The target is the RNA polymerase sigma-70 region 2 domain-containing protein from Deinococcus.

Target sequence: MVSGSLHDCNDEVLRAFLVGGGQDLYLCVKVFSPLLFALAAHYRLAQPEEAIYLVFEEVRRQAACWEPSGLPAQLWIAGLARRRFETLGRAGSAA

Starting minibinder sequence: LEGLSPGERDRYERRKRATMRLLTSFAKLARETHEKAVRDGDGPAAEMAREFHEDFVAMYGEVAA

Co-folded model of the target and the binder:
């Protein structure tokens, strides 16, 4: 019976984070970190917490790009994360 | 702690299932985003969405195993 999804809440969380100047950072981290940790594990990063911090830094810097992209918050953030994590993973494995 | 207690195993399995549901949801979202990008003629977004769909499916398989 409860087949209704709350997927749209993620867009609201990201929007609040971008508009609210960081007041909702905790909720933003809580909502998006499971995906980011799964991605970091997929790329076998040695320091996933540091890598995730860099992603949220990039989210703030790229904030104006999100709504014009037309992408859902989850995929937009995943795109920023993928770019960062590929670089970090390549540097770690180049040894 | 060589083996997990029943409580620890249950918590681990719930987290695993939640991750798998999240990845399934992301795979569906990536497919829908790809379809929209194709309709809009946005080749780069369509390519990115397709690649993420493949990644999320692969990640789902890794978690499920």
């Amino acid at each position: 019976m409860v087949s209704g999804s709350l997927h749209d809440c993620n867009d609201e969380v990201l929007r609040a984070f971008l508009v609210g100047g960081g007041q909702d950072l905790y909720l933003c981290v809580k909502v998006f970190s499971p995906l980011l940790f799964a991605l970091a594990a997929h790329y076998r990063l040695a320091q996933p917490e540091e890598a995730i911090y860099l992603v949220f830094e990039e989210v703030r810097r790229q904030a104006a790009c999100w709504e014009p992209s037309g992408l859902p918050a989850q995929l937009w953030i995943a795109g920023l994360a993928r770019r960062r994590f590929e670089t970090l993973g390549r540097a770690g494995s180049a040894a | 702690l060589e083996g997990l207690s029943p409580g620890e195993r249950d918590r681990y399995e719930r987290r695993k299932r939640a991750t798998m549901r999240l990845l399934t949801s992301f795979a569906k979202l990536a497919r829908e985003t790809h379809e929209k990008a194709v309709r809009d003629g946005d080749g780069p977004a369509a390519e990115m969405a397709r690649e993420f769909h493949e990644d999320f499916v692969a990640m789902y398989g890794e978690v499920a195993a």

Every structure and change in binding described here is predicted by computation, not measured.

## Round 1: Ser25Asn

What happens to binding when the binder carries Ser25Asn in its first helix?

Prediction: Binding probably stays level. One small polar side chain replaces another, and neither version has a reliable placement on the target, so there are no contacts to compare. The starting sequence remains the working design.

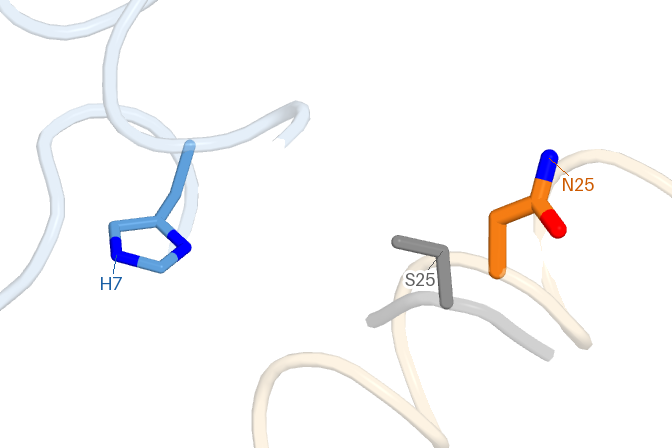
Ser25Asn is shown with target His7, with the old side chain gray, the new one orange and the target blue. Here and below, any dashes link polar atoms that lie close in one sampled model; the text goes by what most predictions agree on, which may be fewer bonds.

## Round 2: Leu22Trp and Thr33Met

Are Leu22Trp and Thr33Met, together in the first helix, a help, a hindrance, or neither?

Prediction: A hindrance. Both mutations add hydrophobic bulk, but the binder's position is uncertain before and after, so contacts cannot explain the decline. Neither is kept.

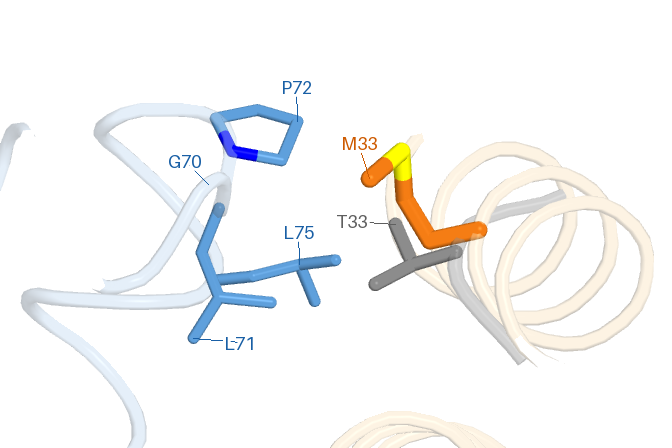
Thr33Met is shown with target Gly70, Leu71, Pro72 and Leu75.

## Round 3: Met59Tyr

What is the impact of Met59Tyr, in the second helix, on binding strength?

Prediction: Computed binding strength increases greatly. The binder now takes a well-defined position, where its Tyr59 lies against target His42 and hydrogen bonds to it. Tyrosine offers histidine both a flat ring and a polar hydroxyl, which plausibly helps settle the complex. Met59Tyr enters the working design.

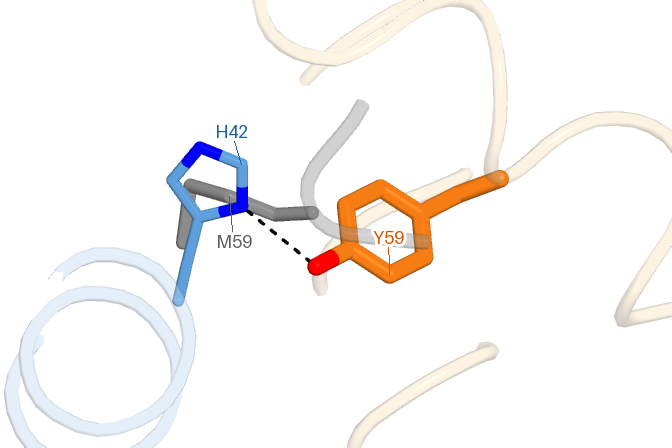
An overlay shows Met59Tyr with target His42.

## Round 4: Leu29Glu and Phe52Leu

Should we expect Leu29Glu in the first helix, with Phe52Leu in the second, to boost binding?

Prediction: No, expect a steep decline. In the working design, Leu29 rests on target Pro72 and Gln74, while Phe52 covers target Leu75, Ala78, Gly79 and Arg82. The variant has no dependable placement. Burying a charge or losing the broad ring could each be responsible, and both mutations are dropped.

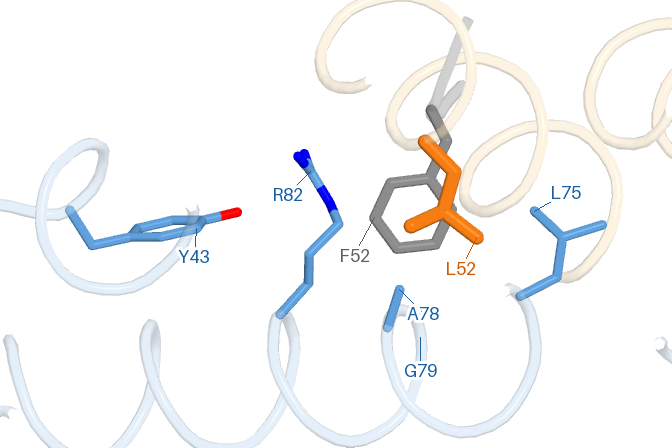
Phe52Leu is shown with target Tyr43, Leu75, Ala78, Gly79 and Arg82.

## Round 5: Phe26Tyr and Glu32Ile

What happens to binding when the first helix carries Phe26Tyr and Glu32Ile?

Prediction: Binding probably deteriorates sharply. Binder Phe26 sits among target Leu35, Leu75 and Ala78, whereas binder Glu32 only grazes target Leu6. With both mutated, the arrangement becomes uncertain. A hydroxyl may be unwelcome in that nonpolar patch, though its effect is not isolated. The working design stands.

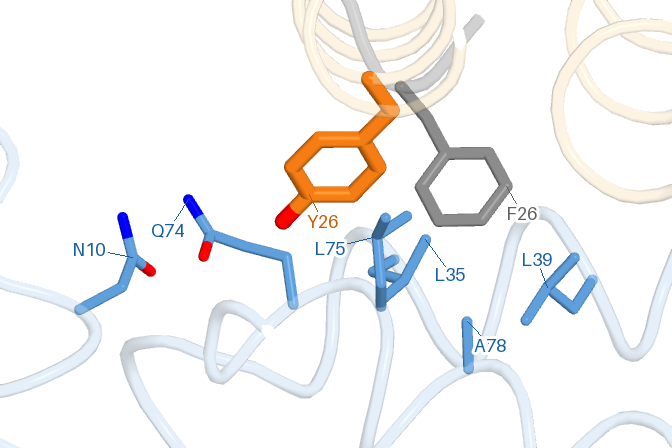
Phe26Tyr is shown with target residues including Leu35, Leu75 and Ala78.

## Round 6: Phe26Val and Phe52Ile

What is your verdict on Phe26Val with Phe52Ile: a help, a hindrance, or neither?

Prediction: A major hindrance. Both binder rings contact target Leu75 and Ala78, and without them no clear binding mode emerges. Valine and isoleucine are still hydrophobic, but they are shorter and branch near the backbone, which may spoil the fit. The pair is discarded.

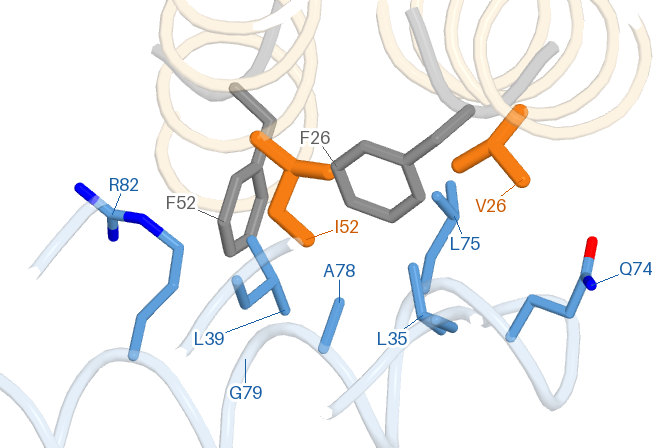
Phe26Val and Phe52Ile are shown with target residues including Leu35, Leu75, Ala78 and Arg82.

## Round 7: Phe52Leu

How does Phe52Leu alone affect binding strength?

Prediction: Modelled binding strength falls steeply. The binder loses its defined position, so this mutation could by itself account for round 4, leaving the effect of Leu29Glu unknown. Target Ala78 and Gly79 offer little side-chain bulk, and a flat ring probably covers them better than leucine can. Phe52 stays in the binder.

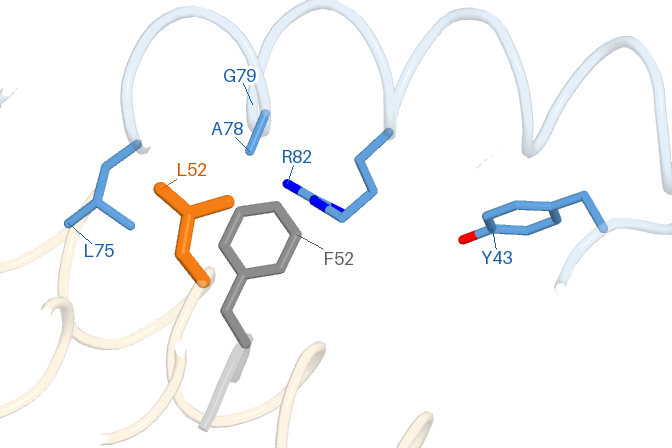
Phe52Leu is shown with target Tyr43, Leu75, Ala78, Gly79 and Arg82.

## Round 8: Glu51Leu

Should we expect Glu51Leu, in the second helix, to boost binding?

Prediction: No, expect a large decline. Binder Glu51 forms a salt bridge with target Arg82. Leucine cannot pair with that positive charge, and the variant cannot be placed reliably, suggesting that the arginine needs an acidic partner. The mutation is left out.

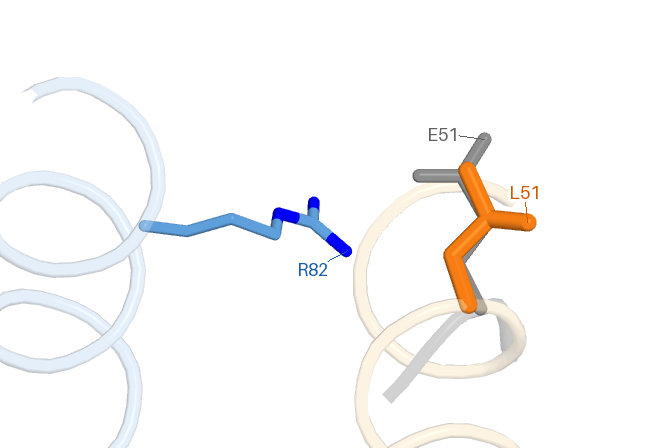
An overlay shows Glu51Leu with target Arg82.

## Round 9: Phe26Trp and Tyr59Gln

What happens to binding with Phe26Trp and Tyr59Gln?

Prediction: Binding probably deteriorates badly. The complex becomes poorly defined. Tryptophan may crowd the space between target Leu35, Leu75 and Ala78, while glutamine can hydrogen bond but has no ring to lay against target His42. Either could matter, and neither is carried forward.

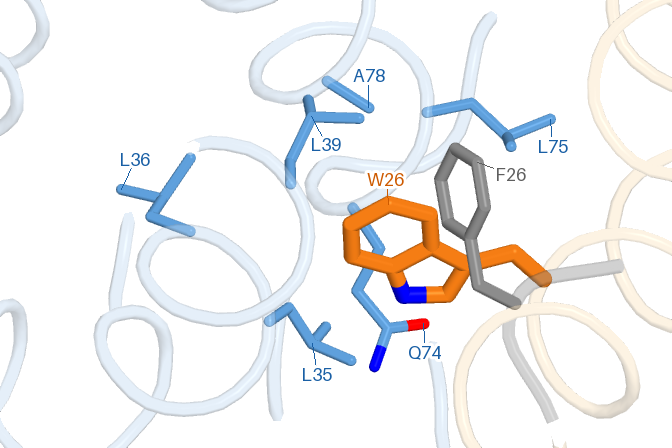
Phe26Trp is shown with target residues including Leu35, Leu39, Leu75 and Ala78.

## Round 10: Phe26Ala

Is Phe26Ala a help, a hindrance, or neither?

Prediction: A large hindrance in this working design. Alanine gives up the ring's contacts with target Leu35, Leu75 and Ala78 and makes no consistent ones of its own. Binder Leu22 picks up target Leu35, but binder Thr19 and Leu23 leave target Ala38, and binder Phe56 leaves target His42. Removing the ring seems to shift packing well beyond its own site. The mutation is not adopted.

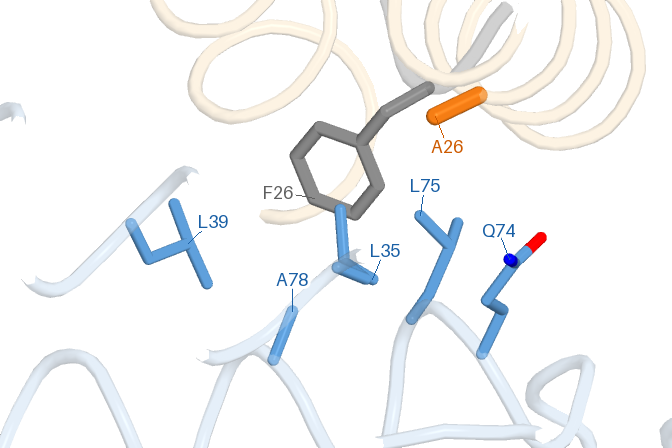
Phe26Ala is shown with target Leu35, Leu39, Gln74, Leu75 and Ala78.

## Round 11: Thr19Ile and Leu29Val

What is the impact of Thr19Ile and Leu29Val, both in the first helix?

Prediction: Expected binding strength drops sharply. Beforehand, binder Thr19 meets target Ala38, and binder Leu29 meets target Pro72 and Gln74. Afterward, no placement is trustworthy. Isoleucine may be too bulky or valine too short, but the pair cannot tell us which. The working design is unchanged.

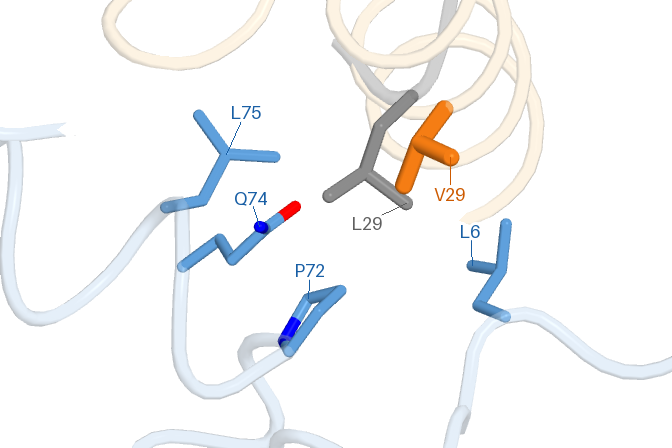
An overlay shows Leu29Val with target Leu6, Pro72, Gln74 and Leu75.

## Round 12: Phe52Trp and Tyr59Gln

Should we expect a boost from Phe52Trp with Tyr59Gln?

Prediction: No, expect a severe decline. The binder no longer settles clearly on the target. A larger ring may fit poorly over target Ala78 and Gly79, but the tyrosine facing target His42 is also gone, as in round 9, so tryptophan cannot be singled out. Both mutations are set aside.

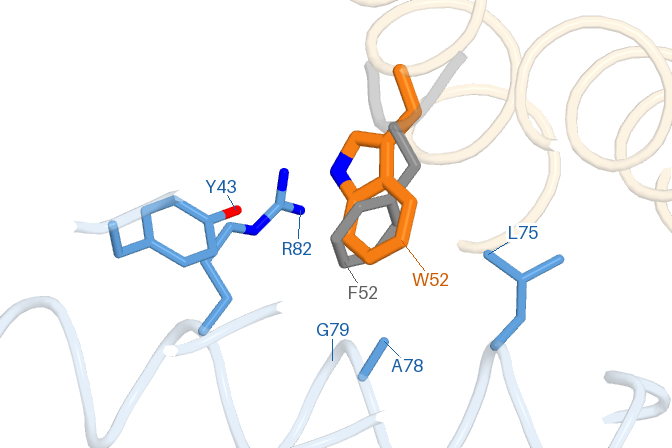
An overlay shows Phe52Trp with target Tyr43, Leu75, Ala78, Gly79 and Arg82.

## Round 13: Ala30Phe and Phe56Thr

What happens to binding with Ala30Phe in the first helix and Phe56Thr in the second?

Prediction: Binding probably becomes much weaker. Binder Ala30 just brushes target Leu75, and binder Phe56 presses against target Leu39 and His42. The variant's position is unresolved, perhaps because it adds a ring where there is little room and removes one that supplies packing. Neither mutation is retained.

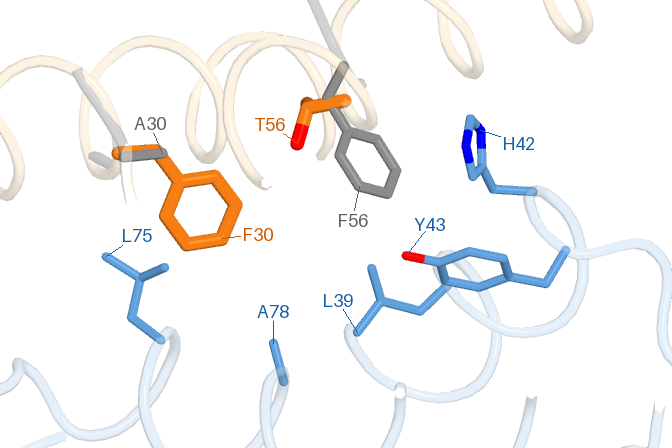
An overlay shows Ala30Phe and Phe56Thr with target Leu39, His42, Tyr43, Leu75 and Ala78.

## Round 14: Phe56Arg

What is your verdict on Phe56Arg: a help, a hindrance, or neither?

Prediction: A serious hindrance. The ring against target Leu39 and His42 gives way to a flexible, charged chain, and no convincing complex remains. Arginine is probably costly to bury beside leucine, which suggests this site prefers a nonpolar partner. The binder keeps Phe56.

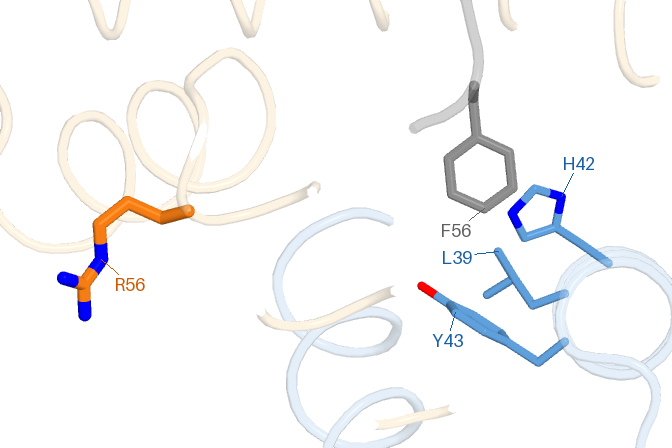
An overlay shows Phe56Arg with target Leu39, His42 and Tyr43.

## Round 15: Asp42Asn

How does Asp42Asn, in the loop between the binder's helices, affect binding strength?

Prediction: Computed binding strength increases. Aspartate hardly reaches target Ser69, whereas asparagine hydrogen bonds to its backbone. The amide can donate a hydrogen bond, which the charged carboxylate cannot, and this may explain the gain. Binder Ala45 also gains contact with target Leu71, and binder Met48 with target Gly79. Asp42Asn joins Met59Tyr in the working design.

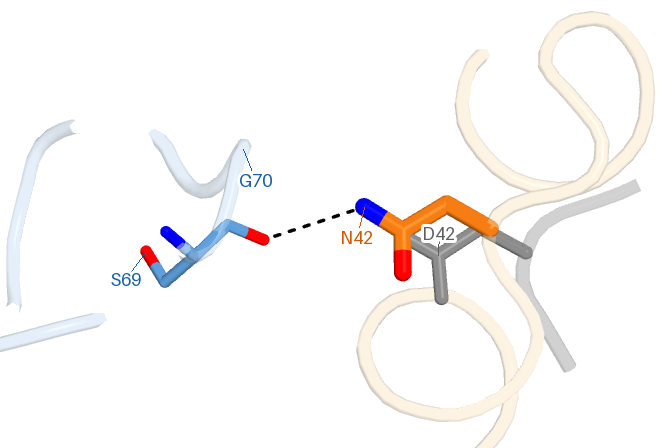
Asp42Asn is shown with target Ser69 and Gly70.

## Round 16: Leu22Lys and Glu51Asp

Should we expect Leu22Lys with Glu51Asp to boost binding?

Prediction: No, expect little change. Lysine keeps leucine's contacts with target Pro34 and Ala38 and adds Leu35, presumably through its hydrocarbon stem. The binder's shorter Asp51 loses the salt bridge to target Arg82, but binder Asp55 forms one instead, which may compensate. Neither mutation is taken up.

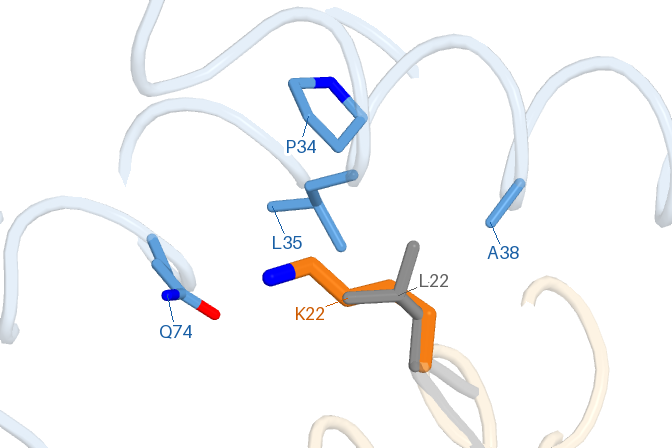
Leu22Lys is shown with target Pro34, Leu35, Ala38 and Gln74.

## Round 17: Phe26Ala and Tyr59Met

What happens to binding when the binder carries Phe26Ala and Tyr59Met?

Prediction: Binding probably improves. Where binder Phe26 reaches target Leu35, Leu39, Leu75 and Ala78, alanine touches only Leu35. Binder Met59 gives up tyrosine's hydrogen bond but lies across target Ala38, Leu39 and His42. Binder Leu22 and Phe56 gain target Leu35, and binder Asp55 forms a salt bridge with target Arg82, while binder Thr19, Leu22 and Leu23 release target Ala38.

Compare round 10, where Phe26Ala fares badly in a binder carrying Tyr59 and Asp42. Flexible methionine may suit the shifted packing, and Asn42 may steady the loop, but their contributions are not separated. Both mutations enter the working design.

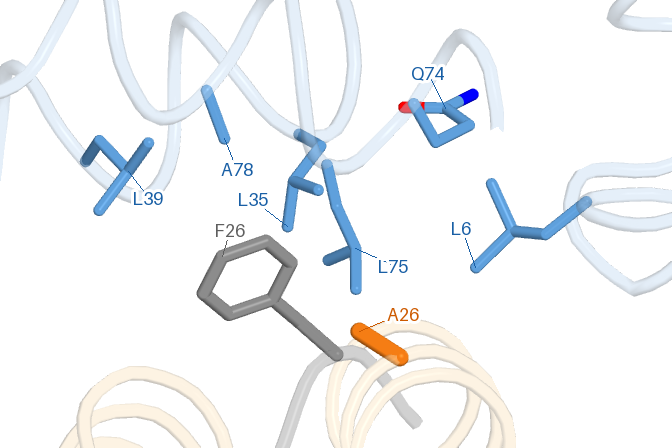
Phe26Ala is shown with target residues including Leu35, Leu39, Leu75 and Ala78.

## Round 18: Thr33Ala

Is Thr33Ala, in the first helix, a help, a hindrance, or neither?

Prediction: Neither, really. Alanine keeps threonine's contact with target Pro72 but loses target Leu75, as does binder Leu29. Those contacts may matter little, or alanine's preference for helices may offset their loss. The working design keeps Thr33.

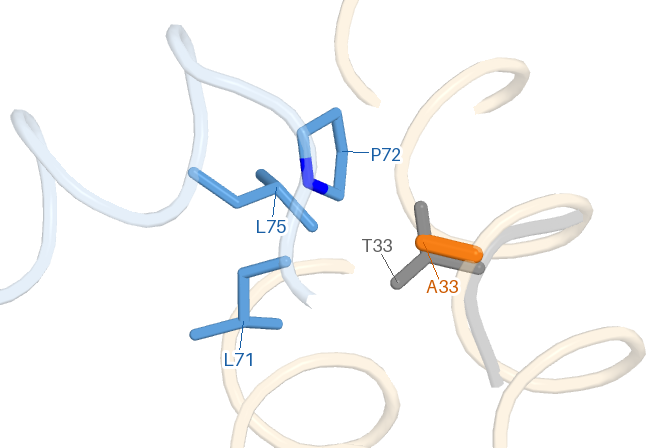
Thr33Ala is shown with target Leu71, Pro72 and Leu75.

## What this target wants

The best design overall comes from round 17: LEGLSPGERDRYERRKRATMRLLTSAAKLARETHEKAVRDGNGPAAEMAREFHEDFVAMYGEVAA

It is predicted to bind far better than the start. Because position 59 returns to methionine, the two differ only by Phe26Ala and Asp42Asn.

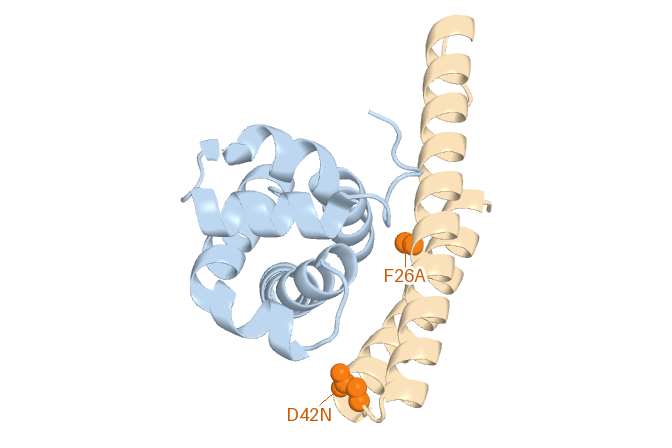
The whole final complex shows the target in pale blue and the binder in pale orange, with Phe26Ala and Asp42Asn as orange spheres.

The predictions favor a hydrophobic face on the binder's second helix, with Phe52 over target Leu75, Ala78, Gly79 and Arg82, and Phe56 against target Leu35 and Leu75. From the first helix, Leu22 covers target Pro34 and Leu35, while Leu29 and Thr33 meet target Pro72 and Leu75. Binder positions 22 and 33 appear to allow some variation.

Around this packing, they favor specific polar partners: binder Asn42 for the backbone of target Ser69, and acids at binder positions 51 and 55 for target Arg82. Binder Glu62 also hydrogen bonds to target His42, though no round tests it.

They disfavor leucine at binder positions 51 or 52 and arginine at 56, and every pair that alters Leu29 fares poorly. Binder positions 26 and 59 are best chosen together and in context: with Asp42 in the loop, the predictions favor Phe26 with Tyr59 among the combinations tried, while with Asn42 they rank the small Ala26 and flexible Met59 higher still.